The binder, a nanobody, covered a mostly helical surface of a DUF739 family protein, where hydrophobic side chains lay among basic and polar ones beside a short loop.

Target sequence: MVQDMEFNYAQLRGFIIEHFGNIRNFSKFLGIGTTAVYERLGNKVPFTQREIDKVANQAIDRPLTADEVSALFFTHKVRKTV

Starting nanobody: QVQLVESGGGLVQAGGSLRLSCAASGSGFRILDVGWYRQAPGKQRELVAVIFPDGSTLYADSVEGRSTISSDNAKNTVYLQLSSLKPEDTAVYYCNADVADLEGEGDDGDYWGQGTQVTVSS

This is the structural model for those sequences.
């Protein structure tokens, strides 16, 4: 089980498919390996500030708003219940 | 090399169900995300569903609540269960897999199957 401060990347996954088509294209965009992207999406390794900034400013033909960045990268997982 | 083979298509009455299969074969690869897409005559290919390596799923609005994507890692096979089928679901269904080989590289590391026809009669 991962800790409470883990992020819910459901919206980022949808954004990736919509704008990049697949995770491999997104990994090329970020300049990191495909495995490294899956580790980030699985909360094993955090996205770096540079990676988040690149998405926020370069993924589409406009900068993302702060709310959009928050939704993509900083949506927290709901509290686990037994 | 990786080959993807879809199966499970066919003719079904509206309201019926089908399970599509996408089997991956070959060596020297690891399957990452797998997506199902469909293309009706005269239309652009559209996403149906995606399953990610961690088991997370994403569904197009047009099939949400009527489809389930799942995987059997032991068989390198991904399934798309379609239920409550409508005539507008008639299309060729393709699977697309992103795969990692040694080092996880390749400019075009995604593969497509040849498709399986689904026809829903009214």
């Amino acid at each position: 089980m991962v800790q409470d401060m883990e992020f819910n990347y459901a919206q980022l996954r949808g954004f990736i498919i919509e704008h990049f088509g697949n995770i491999r294209n997104f990994s090329k965009f970020l300049g990191i390996g495909t495995t490294a992207v899956y580790e980030r999406l699985g909360n094993k390794v955090p996205f770096t500030q540079r990676e988040i900034d690149k998405v926020a400013n370069q993924a589409i033909d406009r900068p993302l708003t702060a709310d959009e960045v928050s939704a993509l990268f900083f949506t927290h997982k709901v509290r686990k219940t037994v | 090399q990786v080959q993807l083979v879809e199966s499970g298509g066919g003719l079904v009455q509206a309201g019926g169900s089908l399970r599509l299969s996408c089997a991956a074969s070959g060596s020297g690869f690891r399957i990452l995300d797998v997506g199902w897409y469909r293309q009706a005559p005269g239309k652009q290919r559209e996403l149906v569903a995606v399953i990610f390596p961690d088991g997370s799923t994403l569904y197009a609005d047009s099939v949400e609540g009527r489809s389930t994507i799942s995987s059997d890692n032991a068989k390198n096979t991904v399934y798309l269960q379609l239920s409550s089928l409508k005539p507008e679901d008639t299309a060729v269904y393709y699977c697309n897999a992103d795969v990692a080989d040694l080092e996880g590289e390749g400019d075009d590391g995604d593969y497509w199957g040849q498709g399986t026809q689904v026809t829903v009669s009214s």

The surface comprised target R13, G14, I17, I23, R24, K28, T34 and Y38 in helices, and G21 and N22 in the loop. Numbering ran sequentially along each chain, without an antibody scheme. All structures and binding outcomes came from computational prediction of the interface, not from measurement. Mutations and unlabelled residues below belong to the binder.

## Variant 1

F52->I/L58->I/G104->R was a predicted downgrade from the starting design. It placed branched side chains in CDR2 and a positive charge in CDR3. Neither design had a reliable pose, so contacts could not explain the difference.

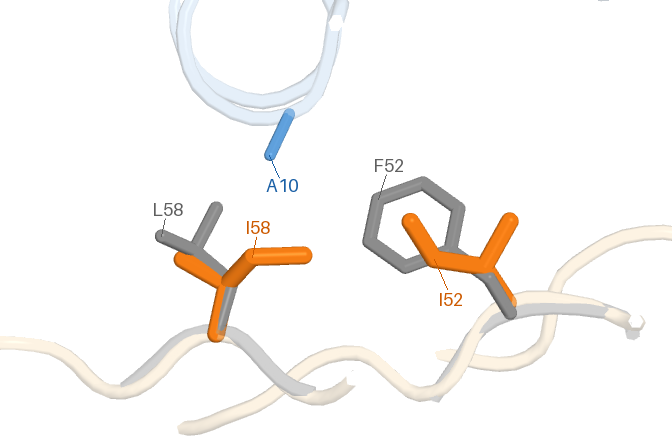
F52->I/L58->I near target A10, with old side chains gray, new ones orange and target residues blue. In every panel, a dashed line is a polar contact in that particular model; some don't hold up in repeat predictions, and the text doesn't count them.

## Variant 2

D107->I/D108->E was predicted to outperform the starting design and became the current lead. A defined pose emerged, in which E108 of CDR3 rested against target R24 and I107 made no consistent contact. The longer glutamate may have reached this basic region more easily, although its effect was not isolated.

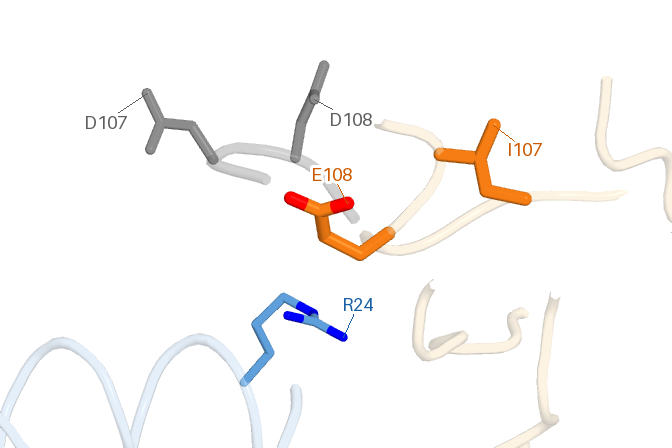
D107->I/D108->E beside target R24.

## Variant 3

D33->E/D98->Q probably bound far more loosely than the current lead, according to the model. In the lead, D33 of CDR1 hydrogen-bonded to target Y38, and D98 of CDR3 formed a salt bridge with target R24. Lengthening the first and neutralizing the second may have disturbed both interactions, and the variant had no dependable pose.

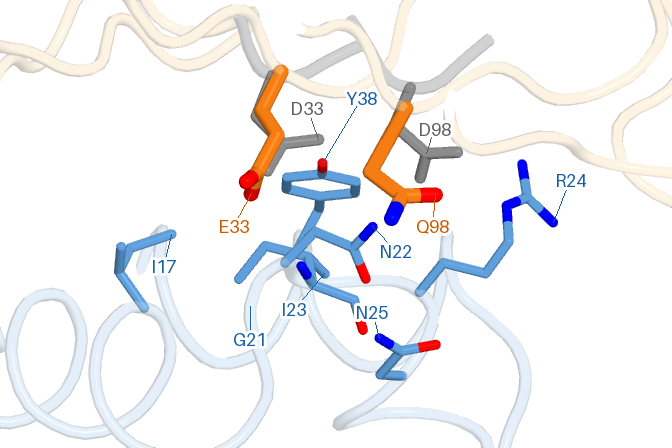
D33->E/D98->Q overlaid near target N22, R24 and Y38.

## Variant 4

Our calculations indicated that F52->Q/S56->L/G109->E strongly disfavored complex formation. F52 had packed against target R13, I17 and I23, while S56 lay against target R13 and G109 grazed target R24. No convincing pose remained, possibly because polar glutamine was a poor substitute for an aromatic ring against two isoleucines.

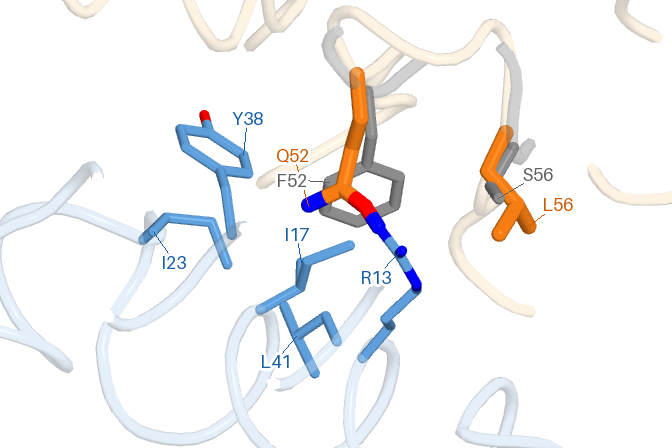
F52->Q/S56->L near target R13, I17 and I23.

## Variant 5

The V50->L/F52->Q variant was predicted to bind much worse than the current lead. It again removed the ring and also enlarged V50, a CDR2 residue that had contacted target I17. The pose was again uncertain, which cast suspicion on the shared F52->Q without excluding crowding by the leucine.

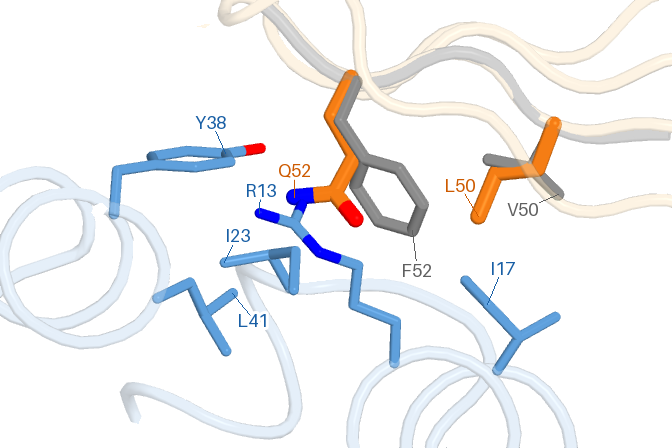
V50->L/F52->Q overlaid near target I17 and I23.

## Variant 6

P53->K/S56->N amounted to a large upgrade in predicted binding and was carried forward. K53 retained the proline's packing on target Y38 and added a backbone hydrogen bond to it, while N56 stayed against target R13. Elsewhere, D33 gained packing and a hydrogen bond to the backbone of target I23, and F52 reached target Y38 as L32 lost contact with it. Proline lacks a backbone NH and restricts loop shape, so its removal may have let CDR2 settle better, though the asparagine could also have contributed.

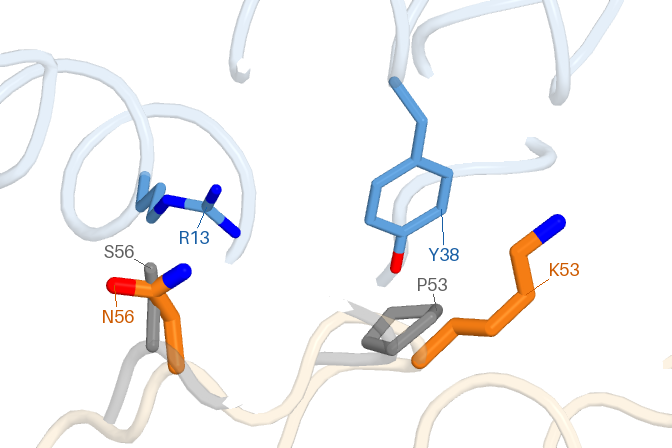
P53->K/S56->N beside target R13 and Y38.

## Variant 7

N56->Y/D98->Q was computed to underperform the current lead. The larger Y56 contacted target A10 as well as R13, whereas Q98 gave up the salt bridge to target R24 and lay against target N22. L58 also left target G14, and V99 lost its backbone hydrogen bond to target R24. These losses apparently outweighed the tyrosine's added reach.

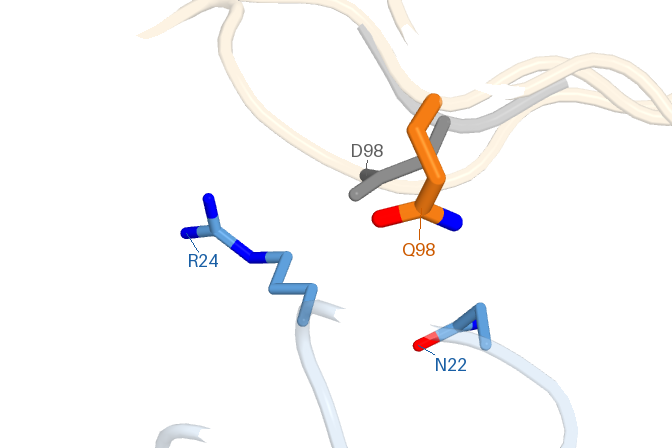
D98->Q beside target N22 and R24.

## Variant 8

D54->L/G109->D was flagged by the prediction as probably much looser than the current lead, with no settled pose. D54 of CDR2 had formed a salt bridge with target R13 and packed on target Y38. Leucine could not pair with the arginine, and aspartate at the lightly touching position 109 may have restricted CDR3.

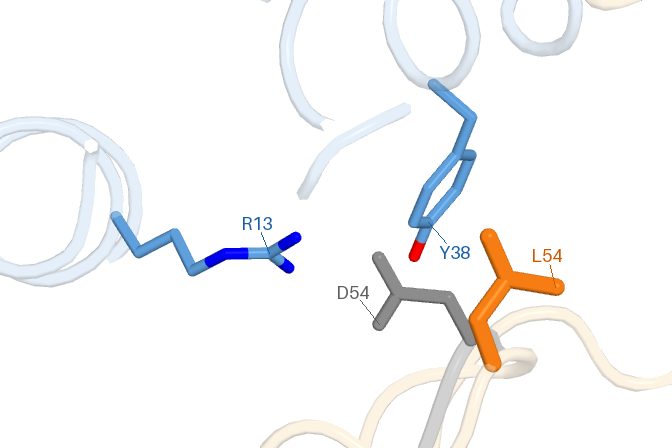
D54->L overlaid near target R13 and Y38.

## Variant 9

The calculations showed D54->Y/G109->Y to be strongly unfavorable for the complex, and gave no reliable pose. Bulky rings replaced both the acidic partner of target R13 and the glycine near target R24. Lost charge pairing, crowding or both could have been responsible.

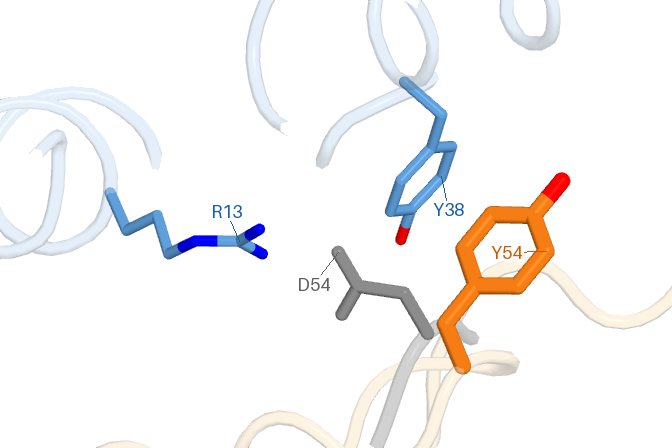
D54->Y overlaid near target R13 and Y38.

## Variant 10

The F52->N/D54->Y variant was expected to bind far worse than the current lead. It removed the ring lying among target R13, I17, I23 and Y38 together with the neighboring salt bridge. The pose became uncertain even with G109 intact, consistent with CDR2 anchoring the interface.

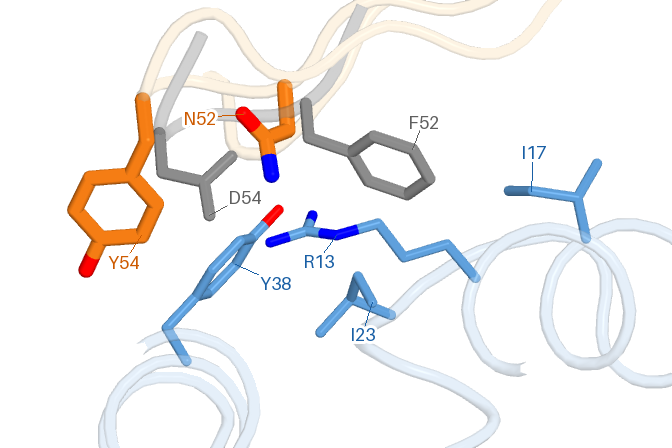
F52->N/D54->Y overlaid near target R13, I17, I23 and Y38.

## Variant 11

F52->V/L58->K/G109->A represented a large downgrade in modelled binding and yielded no trustworthy pose. Valine was hydrophobic but presumably too small to span the surface covered by F52. Lysine introduced a charge where L58 had contacted target G14 and I17, close to the basic target R13, and alanine reduced backbone freedom near target R24.

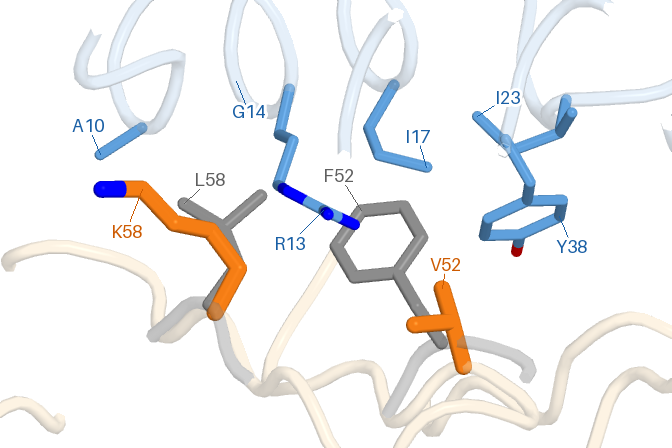
F52->V/L58->K overlaid near target R13, G14 and I17.

## Variant 12

D33->Q/D98->A/I107->D was predicted to outperform the current lead and replaced it. Q33 kept the hydrogen bond to the backbone of target I23, added one to the backbone of target G21 and packed on target N22, giving up the aspartate's packing on target I23 and its bond to target Y38. Unlike a charged carboxylate, the glutamine amide can donate hydrogen bonds, which may have suited this exposed backbone.

A98 exchanged the salt bridge with target R24 for packing on target N22, so that bridge was dispensable in this combination. Position 107, restored to aspartate, still made no consistent contact. L32 gained packing on target R24 and a backbone hydrogen bond to target Y38, G109 gained a backbone hydrogen bond to target R24, and L47 left target I17. No single mutation could be credited.

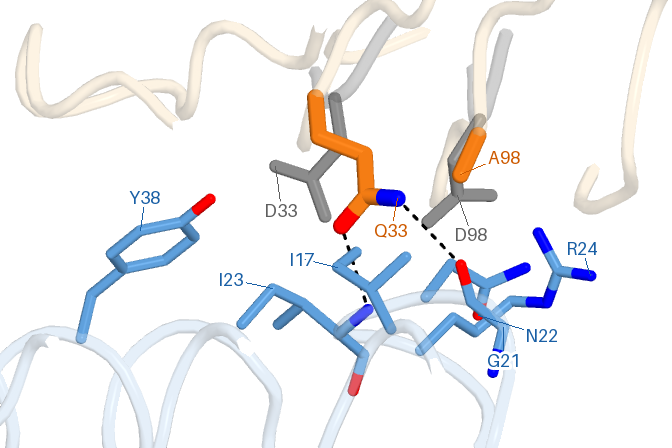
D33->Q/D98->A beside target G21, N22, I23 and R24.

## Variant 13

A100->L/D110->N was modelled as probably far looser than the current lead. Neither residue at position 100 touched the target consistently, and N110 brushed only target N22 where D110 had also brushed target R24. Both the E108 packing and the G109 hydrogen bond at target R24 disappeared, suggesting an indirect effect on the shape of CDR3.

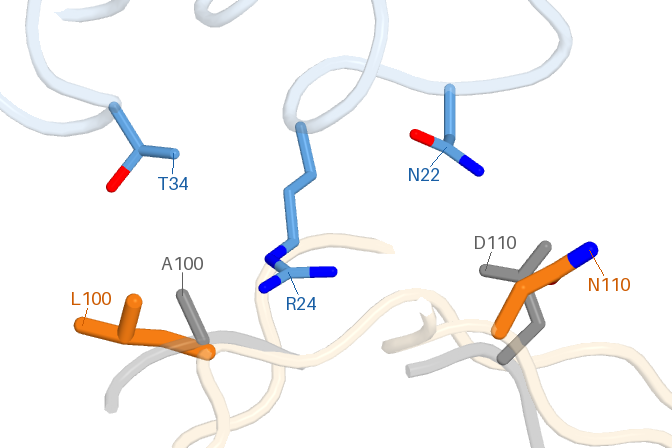
A100->L/D110->N near target N22, R24 and T34.

## Variant 14

Our calculations indicated that L32->F/D110->T substantially disfavored binding, leaving the pose unresolved. L32 of CDR1 had fitted against target R24 and T34 while making a backbone hydrogen bond to target Y38. A rigid ring may have been too large there, although the aspartate near target R24 was removed as well.

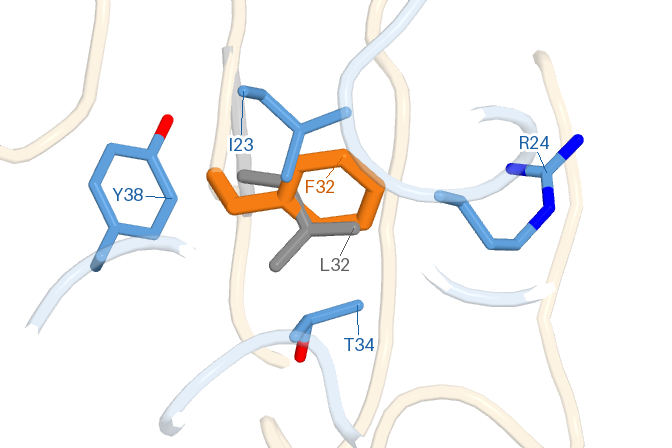
L32->F overlaid near target R24, T34 and Y38.

## Variant 15

The V50->T/D110->Y variant was predicted to bind much worse and had no credible pose. Threonine preserved the shape of valine but placed a hydroxyl near the nonpolar target I17. Tyrosine added bulk and removed a charge at the edge of target N22 and R24. Either change could have been costly.

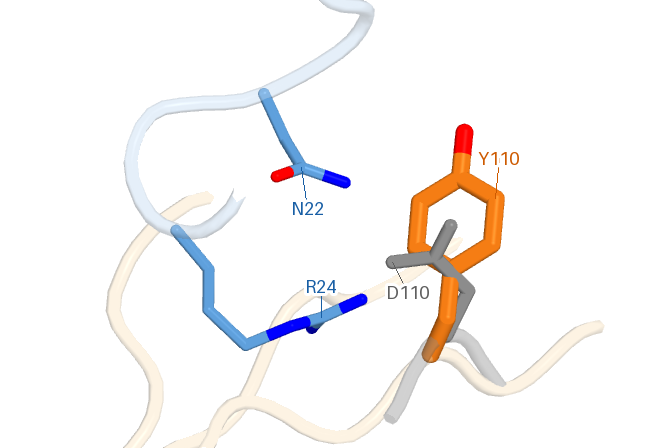
D110->Y overlaid near target N22 and R24.

## Variant 16

L32->M/F52->L/E108->D was a steep downgrade in computed binding, with no defined pose despite its conservative chemistry. Methionine altered the shape presented to target R24 and T34, and leucine offered less surface than the F52 ring. E108 had packed on target R24 and formed a salt bridge with target K28, which the shorter aspartate may have been unable to reach.

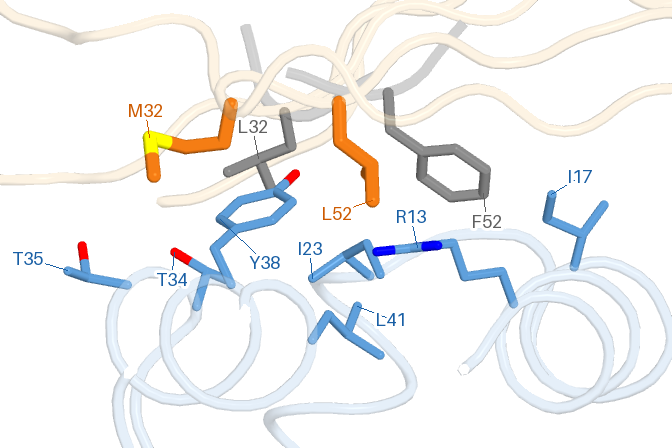
L32->M/F52->L near target I17, I23, T34 and Y38.

## Variant 17

A98->S/D110->E was predicted to fall far short of the current lead. S98 still lay against target N22, but E110 lost the aspartate's light contacts with target N22 and R24, and V99 lost its backbone hydrogen bond to target R24. Retaining the charge at position 110 thus did not suffice in this pairing, although these modest contact changes only partly explained so large a drop.

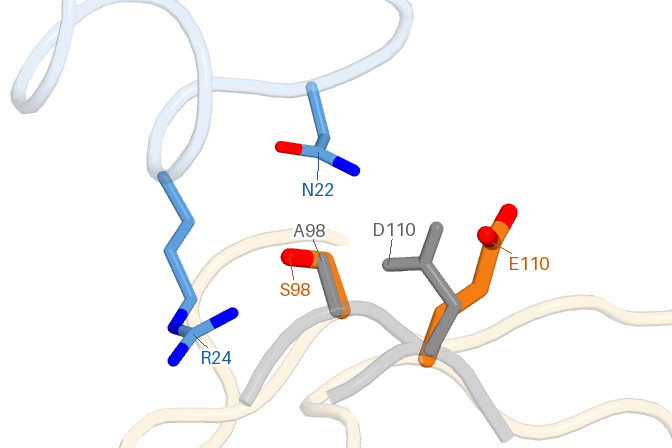
A98->S/D110->E near target N22 and R24.

## Final design and target preferences

Variant 12 was the best overall, with a confidently modelled interface and far better predicted binding than the starting design. Its net changes were D33->Q/P53->K/S56->N/D98->A/D108->E.

Final sequence: QVQLVESGGGLVQAGGSLRLSCAASGSGFRILQVGWYRQAPGKQRELVAVIFKDGNTLYADSVEGRSTISSDNAKNTVYLQLSSLKPEDTAVYYCNAAVADLEGEGDEGDYWGQGTQVTVSS

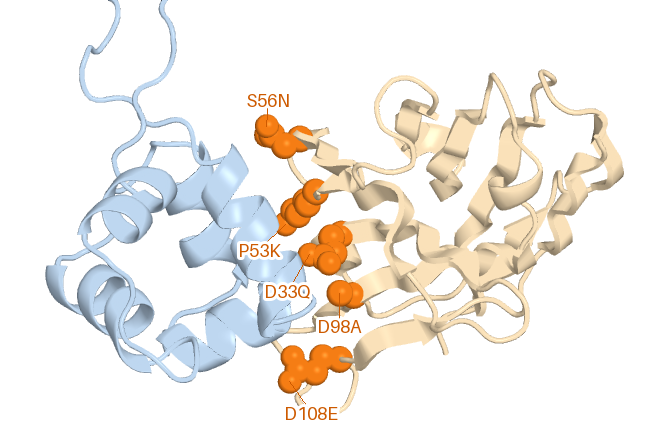
The final complex, with the target pale blue, the binder pale orange and side chains that differ from the start as orange spheres.

The predictions favored a CDR2 anchor with aromatic F52 against target R13, I17, I23 and Y38, nonpolar V50 on target I17, and acidic D54 paired with target R13. N56 and L58 also rested on that arginine, while lysine in place of proline at position 53 made a backbone hydrogen bond to target Y38. In CDR1, they favored leucine at 32 against target R24 and T34, and a neutral amide at 33 facing the backbone of target G21 and I23. In CDR3, they favored a small A98 on target N22, a long acidic E108 reaching target K28, and a loop shape that let the V99 and G109 backbones bond to target R24.

The changes to avoid were smaller or polar residues at 52, loss of the acid at 54, and replacement of G109 or D110, despite the slight side-chain involvement of those last two positions. Every variant with such a change was predicted to bind worse, but each carried several mutations, so these individual preferences remained inferences.